Edits to a Nanobody Against PTB Domain-Containing Engulfment Adapter Protein 1-Like

The target is PTB domain-containing engulfment adapter protein 1-like, from lamiids.

Target sequence: MISSCVLGNAAKSIVGTRRDEVYVAAVPLRATKGPAQLLMSTAYSFNLWDLQHFMVIINPNSSSLPSQALVYDFQPQDPESIAVAVAALSGRNVPGVVRMRTLKKLPTRKCWFAGYSKSDAIDAANKFNKGWETDLRIKHHDCRNYANGLVEYLTGTKAVLEHLRSSSVGKN

Starting nanobody, the first running best: EVQLVESGGGLVQAGGSLGLSCSASGLTEEPILTGWYRQAPGKQREFVARILSGGITSYADTVKGRFTISRDNAKNTVYLQMNSLKPEDTAVYYCSSYDLYQKEYWGQGTLVTVSS

Predicted structure:
Amino acid sequence: MISSCVLGNAAKSIVGTRRDEVYVAAVPLRATKGPAQLLMSTAYSFNLWDLQHFMVIINPNSSSLPSQALVYDFQPQDPESIAVAVAALSGRNVPGVVRMRTLKKLPTRKCWFAGYSKSDAIDAANKFNKGWETDLRIKHHDCRNYANGLVEYLTGTKAVLEHLRSSSVGKN
Amino acid sequence: EVQLVESGGGLVQAGGSLGLSCSASGLTEEPILTGWYRQAPGKQREFVARILSGGITSYADTVKGRFTISRDNAKNTVYLQMNSLKPEDTAVYYCSSYDLYQKEYWGQGTLVTVSS
């Protein structure tokens, strides 16, 4: 199945739109120590939607060169710690962090176009992040809540992950 | 402690050019994003230009084609070359940067005045 990021790029190239683009991507949860690592690798292999890490990707459409994207996500501050994993899975708050990174190409798999930003997306995302509570609690204030919140702030689209889950799970 | 210091502001006649610098000290790694913003009297601060760590640049529509942002990583310095200046470009210009953990740094600003 071709990802929506691939299809969206082709359509935008034809239209020639110069608006900032917003995407959502899923990657395996990273736990490189102990049983949490094995669980996360297994969950990703079985496409367990609730056990994937979600990120928001901005493609600033101000460049005529091959695109470079800016990635935002929210994760535990010490994601490899067994103690942090135990605390998080027990339903406790753990210290979290919002990260910003560059990416040379949009992912070709598990990446979906979420919409165009109403304004300069990088400025808006950074403003959103200033108000984002960094204590992380699984299911209540985690990477999924962050991705939904940021996409809504940038594009106006609510509950993007729930919409994508319905589309993806229903077809498979 | 990370500090950003802007320089190069001043008075210039319309149609002229001016170069701004933003020097960073105390950095342990290259910022993910560095940008220029400006605030005219009585107005809200607005985006001017930014450069990503990979070198991709973006500009506000009001300055596109006239302003150029660039970076010298060896000097930890970001430049804003401003050409074809207009009185509307009169503002205090601020440099800002973000690290990978969204920690935000701002300079104190440098005043640019463009006379008619």

The structures here are predicted, and every verdict on binding comes from computed scoring of the interfaces in them; nothing was measured. Residues are numbered sequentially along each chain.

1. Tyr98Thr, in CDR3 — predicted effect: neutral for binding, so the start stayed the running best. Tyr98 packed against the target's Met100 and Asn126. In the mutant, Thr98 only grazed the target's Tyr153, and the whole modelled pose had shifted. With the binder sitting differently, a comparison of single contacts cannot explain why the prediction held level.

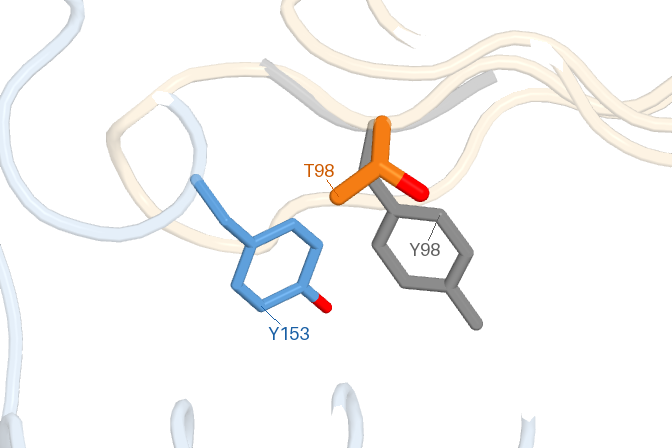
Tyr98Thr, with the old side chain in gray, the new one in orange and the target's Tyr153 in blue; the old binder is laid onto the new pose. Here and below, any dashes link polar atoms that lie close in one sampled model; a bond that most other predictions lack is treated as absent in the text.

2. Evaluated Gln102Thr, in CDR3. This mutant was predicted to bind more strongly than the running best, and it was carried forward. Gln102 had packed on the target's Tyr72, Val98, Met100 and Asn129, with hydrogen bonds to Asn126 and Asn129. Thr102 gave up those bonds but packed on Tyr72, Val98, Arg99 and Met100, while the binder's Ser53 gained a hydrogen bond to the target's own Thr102. Perhaps a compact side chain with a methyl group suits this largely nonpolar patch better than a long amide.

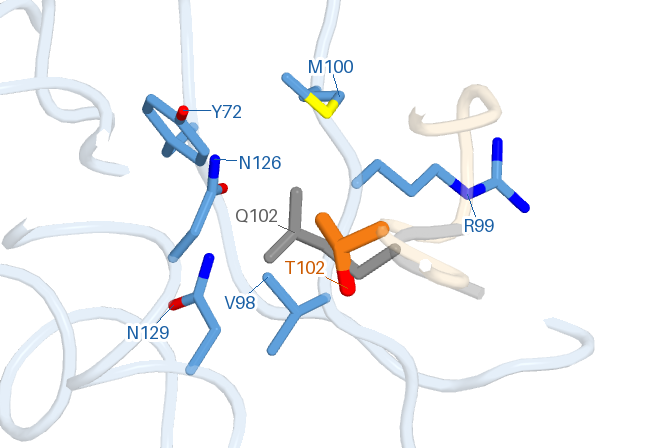
Gln102Thr beside the target's Tyr72, Val98, Arg99, Met100, Asn126 and Asn129.

3. For Tyr98His, the predicted effect on binding was unfavorable, and the Gln102Thr design remained the running best. The new histidine kept the tyrosine's packing on the target's Met100 and Asn126 and even added a hydrogen bond to Asn126. The contacts therefore do not explain the drop. They do show that one more hydrogen bond is no guarantee of a better prediction.

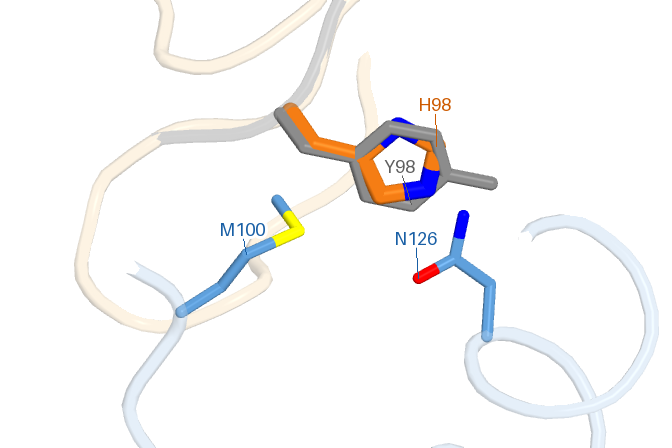
Tyr98His beside the target's Met100 and Asn126.

4. What the Tyr98Ser mutant was predicted to do to binding, relative to the running best, was reduce it by a large margin, so it was dropped. The model placed the mutant without confidence, leaving no reliable new contacts to read. Serine has no ring to cover the target's Met100 and Asn126, which may be part of the reason. It cannot be all of it, since Thr98 also lacked a ring and held level, though in a shifted pose and with Gln102 still present.

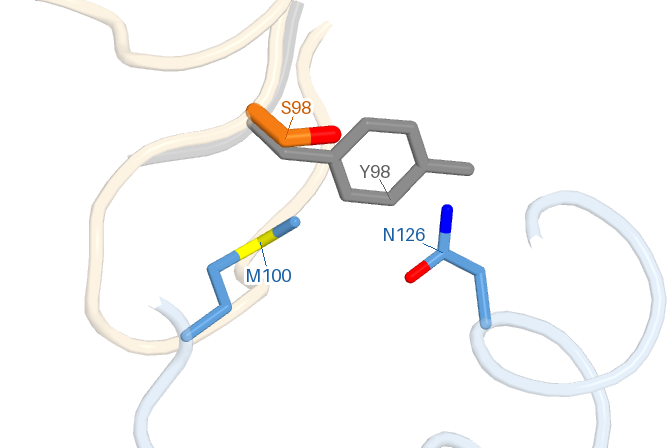
Tyr98Ser, laid onto the earlier design's pose, with the target's Met100 and Asn126.

5. Ser53Gly + Gly54Ile, both in CDR2 — predicted effect: neutral for binding, with the running best unchanged. Ser53's hydrogen bond to the target's Thr102 disappeared, and Gly53 made only slight contact with Gln68 and Thr102. Ile54, like Gly54 before it, just brushed Gln68. Nearby, the binder's Leu52 gained packing on the target's Thr102, and Ile56 on Ser67. These gains may have offset the lost bond, but the two edits cannot be separated.

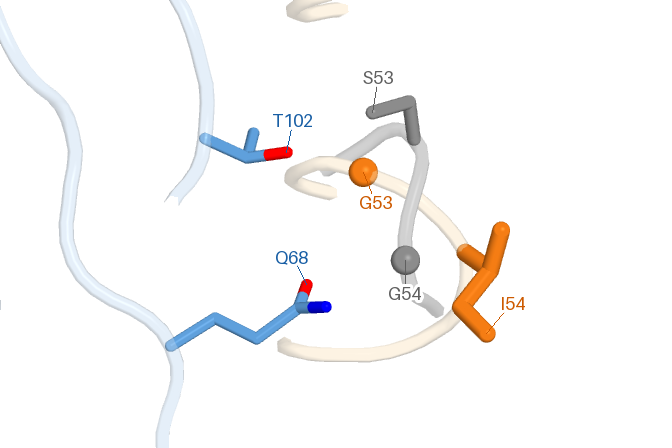
Ser53Gly + Gly54Ile beside the target's Gln68 and Thr102.

6. Evaluated Leu100Phe + Thr102Ser, both in CDR3. This mutant was predicted to bind about as strongly as the running best, which stayed in place. Phe100 kept Leu100's backbone-to-backbone hydrogen bond with the target's Met100 and added packing on Arg99 and Arg101. Ser102 bonded to the backbone of Val98 but packed on Val98 alone, losing Tyr72, Arg99 and Met100. Leu52 also lost its packing on Leu70, and Tyr101 its packing on Arg99. Gains and losses may have cancelled; neither edit can be judged alone.

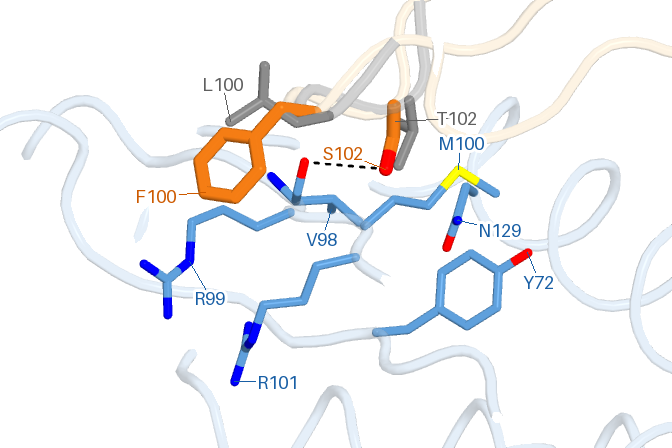
Leu100Phe + Thr102Ser beside the target's Tyr72, Val98, Arg99, Met100, Arg101 and Asn129.

7. For Thr102Gly, the predicted effect on binding was strongly unfavorable, and the running best stood. Thr102 had packed on the target's Tyr72, Val98, Arg99 and Met100. The mutant's pose was too uncertain to yield contacts. The likely problem is that glycine has no side chain with which to cover that patch.

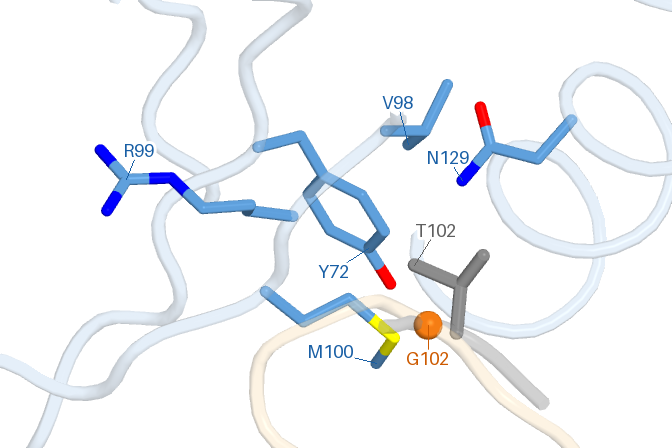
Thr102Gly beside the target's Tyr72, Val98, Arg99, Met100 and Asn129.

8. What the Leu100Ser mutant was predicted to do to binding, relative to the running best, was improve it, and it became the new running best. Leu100 had met the target only through its backbone, hydrogen-bonded to the backbone of Met100. Ser100 kept that bond, although Leu52 lost its packing on Leu70. As the leucine side chain had no listed contact with the target, a small polar one may simply be better suited to the spot.

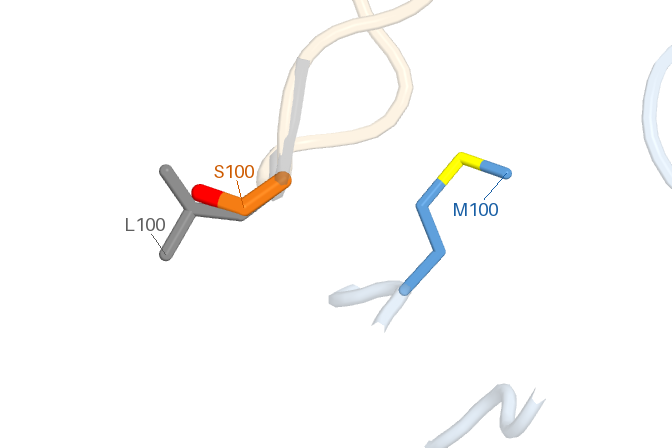
Leu100Ser beside the target's Met100.

9. Tyr101Asn + Thr102Gly, both in CDR3 — predicted effect: unfavorable for binding, and the running best was kept. Tyr101 had packed on the target's Val97 and Arg99; Asn101 still packed on Val97 and made a hydrogen bond to Arg99. Gly102, by contrast, left only faint contact with Val98 and Met100. Glycine had already done badly here by itself, so it probably carries much of the loss, though the effect of Asn101 remains unknown.

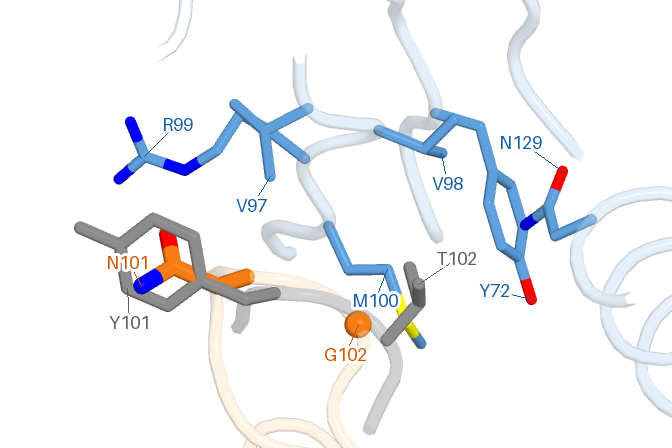
Tyr101Asn + Thr102Gly beside the target's Tyr72, Val97, Val98, Arg99, Met100 and Asn129.

10. Evaluated Leu33Phe, in CDR1. This mutant was predicted to bind more weakly than the running best, so it was set aside. Leu33 packed on the target's Met100, while Phe33 reached Leu70, Met100 and Ile122. Leu52 also regained Leu70, and Ser100's backbone gained a hydrogen bond to Arg99. Yet Ile32 lost Arg101, Ser53 lost its bond to the target's Thr102, and Tyr98 lost Met100. The larger ring may have disturbed its neighbors more than its own packing repaid.

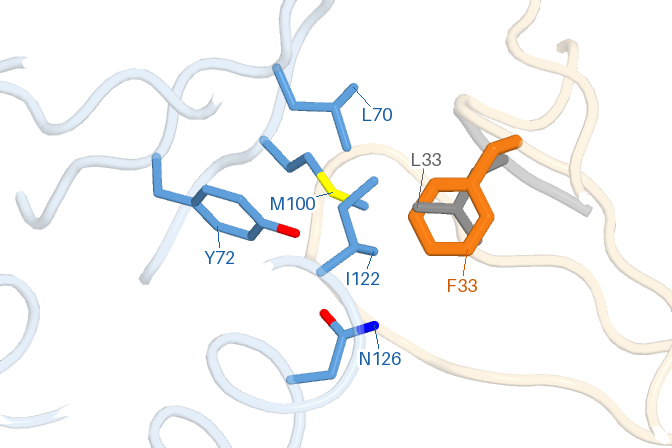
Leu33Phe beside the target's Leu70, Tyr72, Met100, Ile122 and Asn126.

11. For Ile32Val, in CDR1, the predicted effect on binding was null, leaving the running best as it was. Both side chains packed on the target's Met100 and Arg101. Valine is slightly smaller but still hydrophobic, which probably explains why little changed.

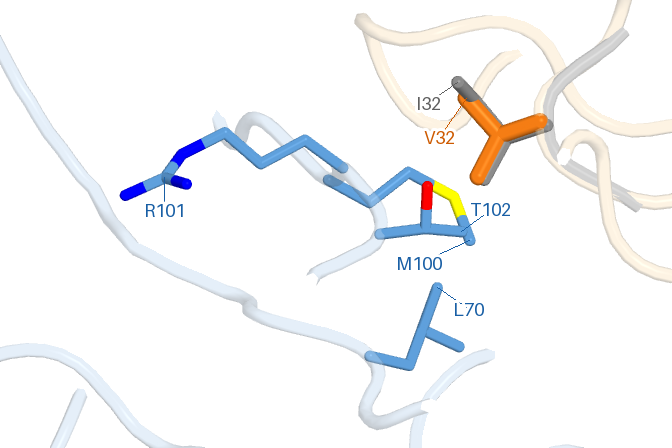
Ile32Val beside the target's Leu70, Met100, Arg101 and Thr102.

12. What the Gly54Ser mutant was predicted to do to binding, relative to the running best, was reduce it, and it was not kept. Gly54 had offered a backbone hydrogen bond to the target's Gln68. Ser54 bonded to Gln68 through its side chain instead and packed on the target's Thr102. Meanwhile Leu52 lost its packing on Gln68, and Ser53 its bond to Thr102. Those losses may outweigh the gain. Size alone is a poor explanation, since the bulkier Ile54 held level when paired with Gly53.

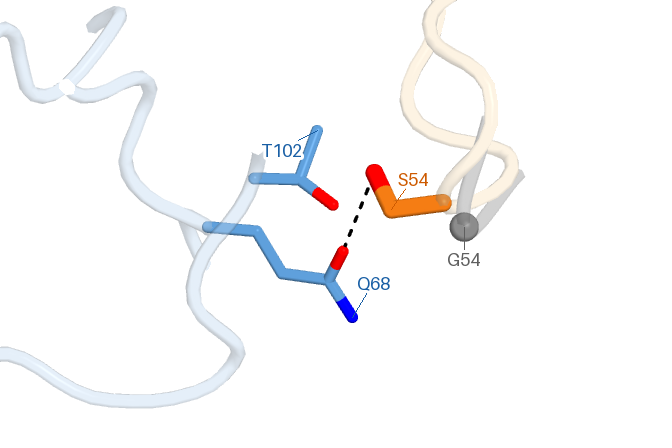
Gly54Ser beside the target's Gln68 and Thr102.

13. Leu33Ile + Ile56Ser, in CDR1 and CDR2 — predicted effect: favorable for binding, and the pair was carried forward. Leu33 had packed on the target's Met100; Ile33 packed on Leu70 as well. Ile56 had packed on Gln68; Ser56 did too, and its backbone added a hydrogen bond there. Leu52 regained Leu70, and the backbones of Gly55 and Thr57 bonded to Gln68 and Ser64. In exchange, Ser53 lost its bond to the target's Thr102, Tyr98 its packing on Met100, and the binder's Thr102 its packing on Arg99. A small polar residue at 56 may suit the polar loop it faces, but the edits were not tested apart.

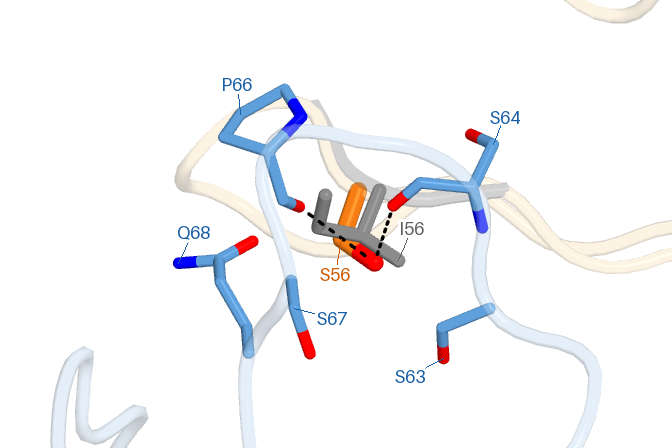
The Ile56Ser edit beside the target's Ser63, Ser64, Pro66, Ser67 and Gln68.

14. Evaluated Ser56Leu + Ser100Leu, in CDR2 and CDR3. This mutant was predicted to bind more weakly than the running best, which held its place. Leu56 kept the backbone bond to the target's Gln68 and spread its packing over Ser62, Ser67 and Gln68. Leu100 kept the bond to Met100's backbone, but its own backbone lost a hydrogen bond to Arg99. Placing greasy side chains against polar residues may gain little, though the share due to each edit is unknown.

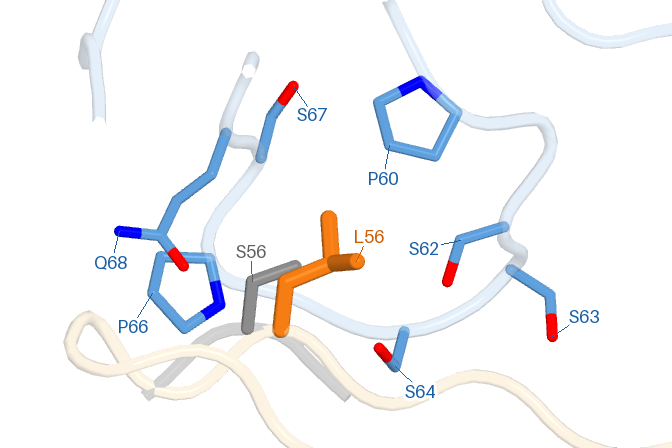
The Ser56Leu edit beside the target's Pro60, Ser62, Ser63, Ser64, Pro66, Ser67 and Gln68.

15. For Thr57Arg, in CDR2, the predicted effect on binding was null, and the running best did not change. Thr57 had bonded to the target's Ser64 through both backbone and side chain. Arg57 bonded through its backbone alone, to Ser62, Ser63 and Ser64. The additional backbone bonds may have made up for the lost side-chain one; the new positive charge found no listed partner.

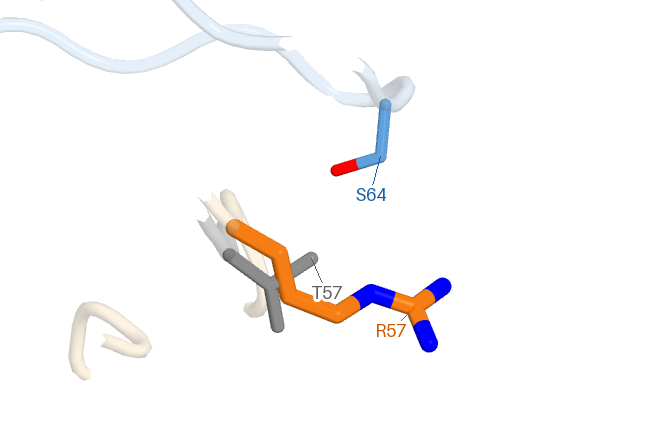
Thr57Arg beside the target's Ser64.

16. What the Ile32Thr + Tyr101Ser mutant was predicted to do to binding, relative to the running best, was essentially nothing, so it was not adopted. Thr32 packed on the target's Met100 and Arg101 just as Ile32 had. Ser101 kept only slight contact with Val97, Val98 and Arg99, where Tyr101 had packed on Val97 and Arg99, and Ser100's backbone lost its bond to Arg99. The contacts do not explain why these losses cost so little.

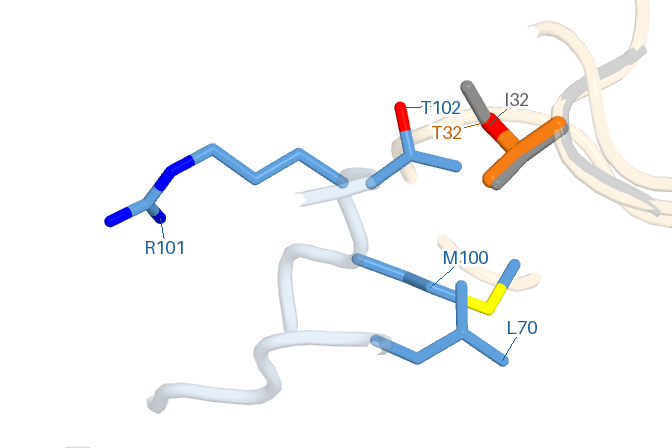
The Ile32Thr edit beside the target's Leu70, Met100, Arg101 and Thr102.

The overall best is the mutant from trial 13. It differs from the start by Leu33Ile, Ile56Ser, Leu100Ser and Gln102Thr, and is predicted to bind far more strongly.

Overall best design: EVQLVESGGGLVQAGGSLGLSCSASGLTEEPIITGWYRQAPGKQREFVARILSGGSTSYADTVKGRFTISRDNAKNTVYLQMNSLKPEDTAVYYCSSYDSYTKEYWGQGTLVTVSS

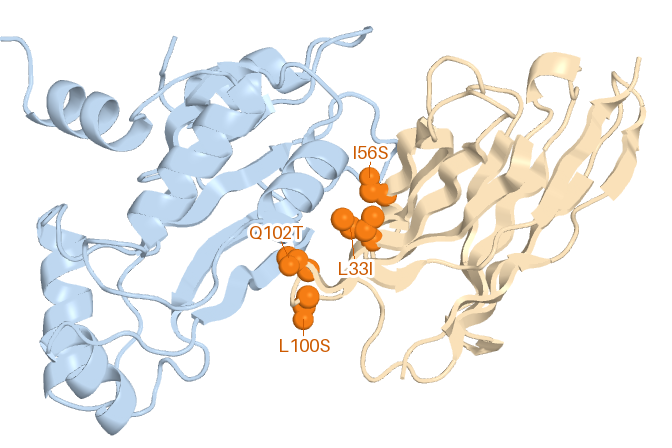
The whole complex, target in pale blue and binder in pale orange, with the side chains that differ from the start as orange spheres.

What this target wants from a binder, as far as the predictions show, is a snug CDR3 along its strand from Val97 to Arg101. At binder position 102 they favor threonine: glycine did badly twice, and serine held level only alongside Phe100. At 100 they favor serine over leucine, with the backbone bond to Met100 preserved. At 98 tyrosine is the safest choice, since histidine and serine lost ground and threonine held level only in a shifted pose. Position 101 is less clear, as both of its edits came in pairs.

In CDR1, position 33 calls for a mid-sized hydrophobic residue: phenylalanine did worse, and isoleucine did well, though only together with Ser56. Position 32 tolerated valine, and threonine in a pair. In CDR2, serine at 56 looks suited to the polar loop around Gln68, again on paired evidence. Glycine at 54 is preferable to serine, while 57 tolerated arginine.

Three contacts were never tested but persist in the best model, and are sensible to keep: Arg50 with the target's Asp120 and Asp123, Tyr37 with Asp123, and Glu104 with Lys130. Above all, the predictions advise against bulk for its own sake, bare glycine at 102, and counting hydrogen bonds as proof of improvement.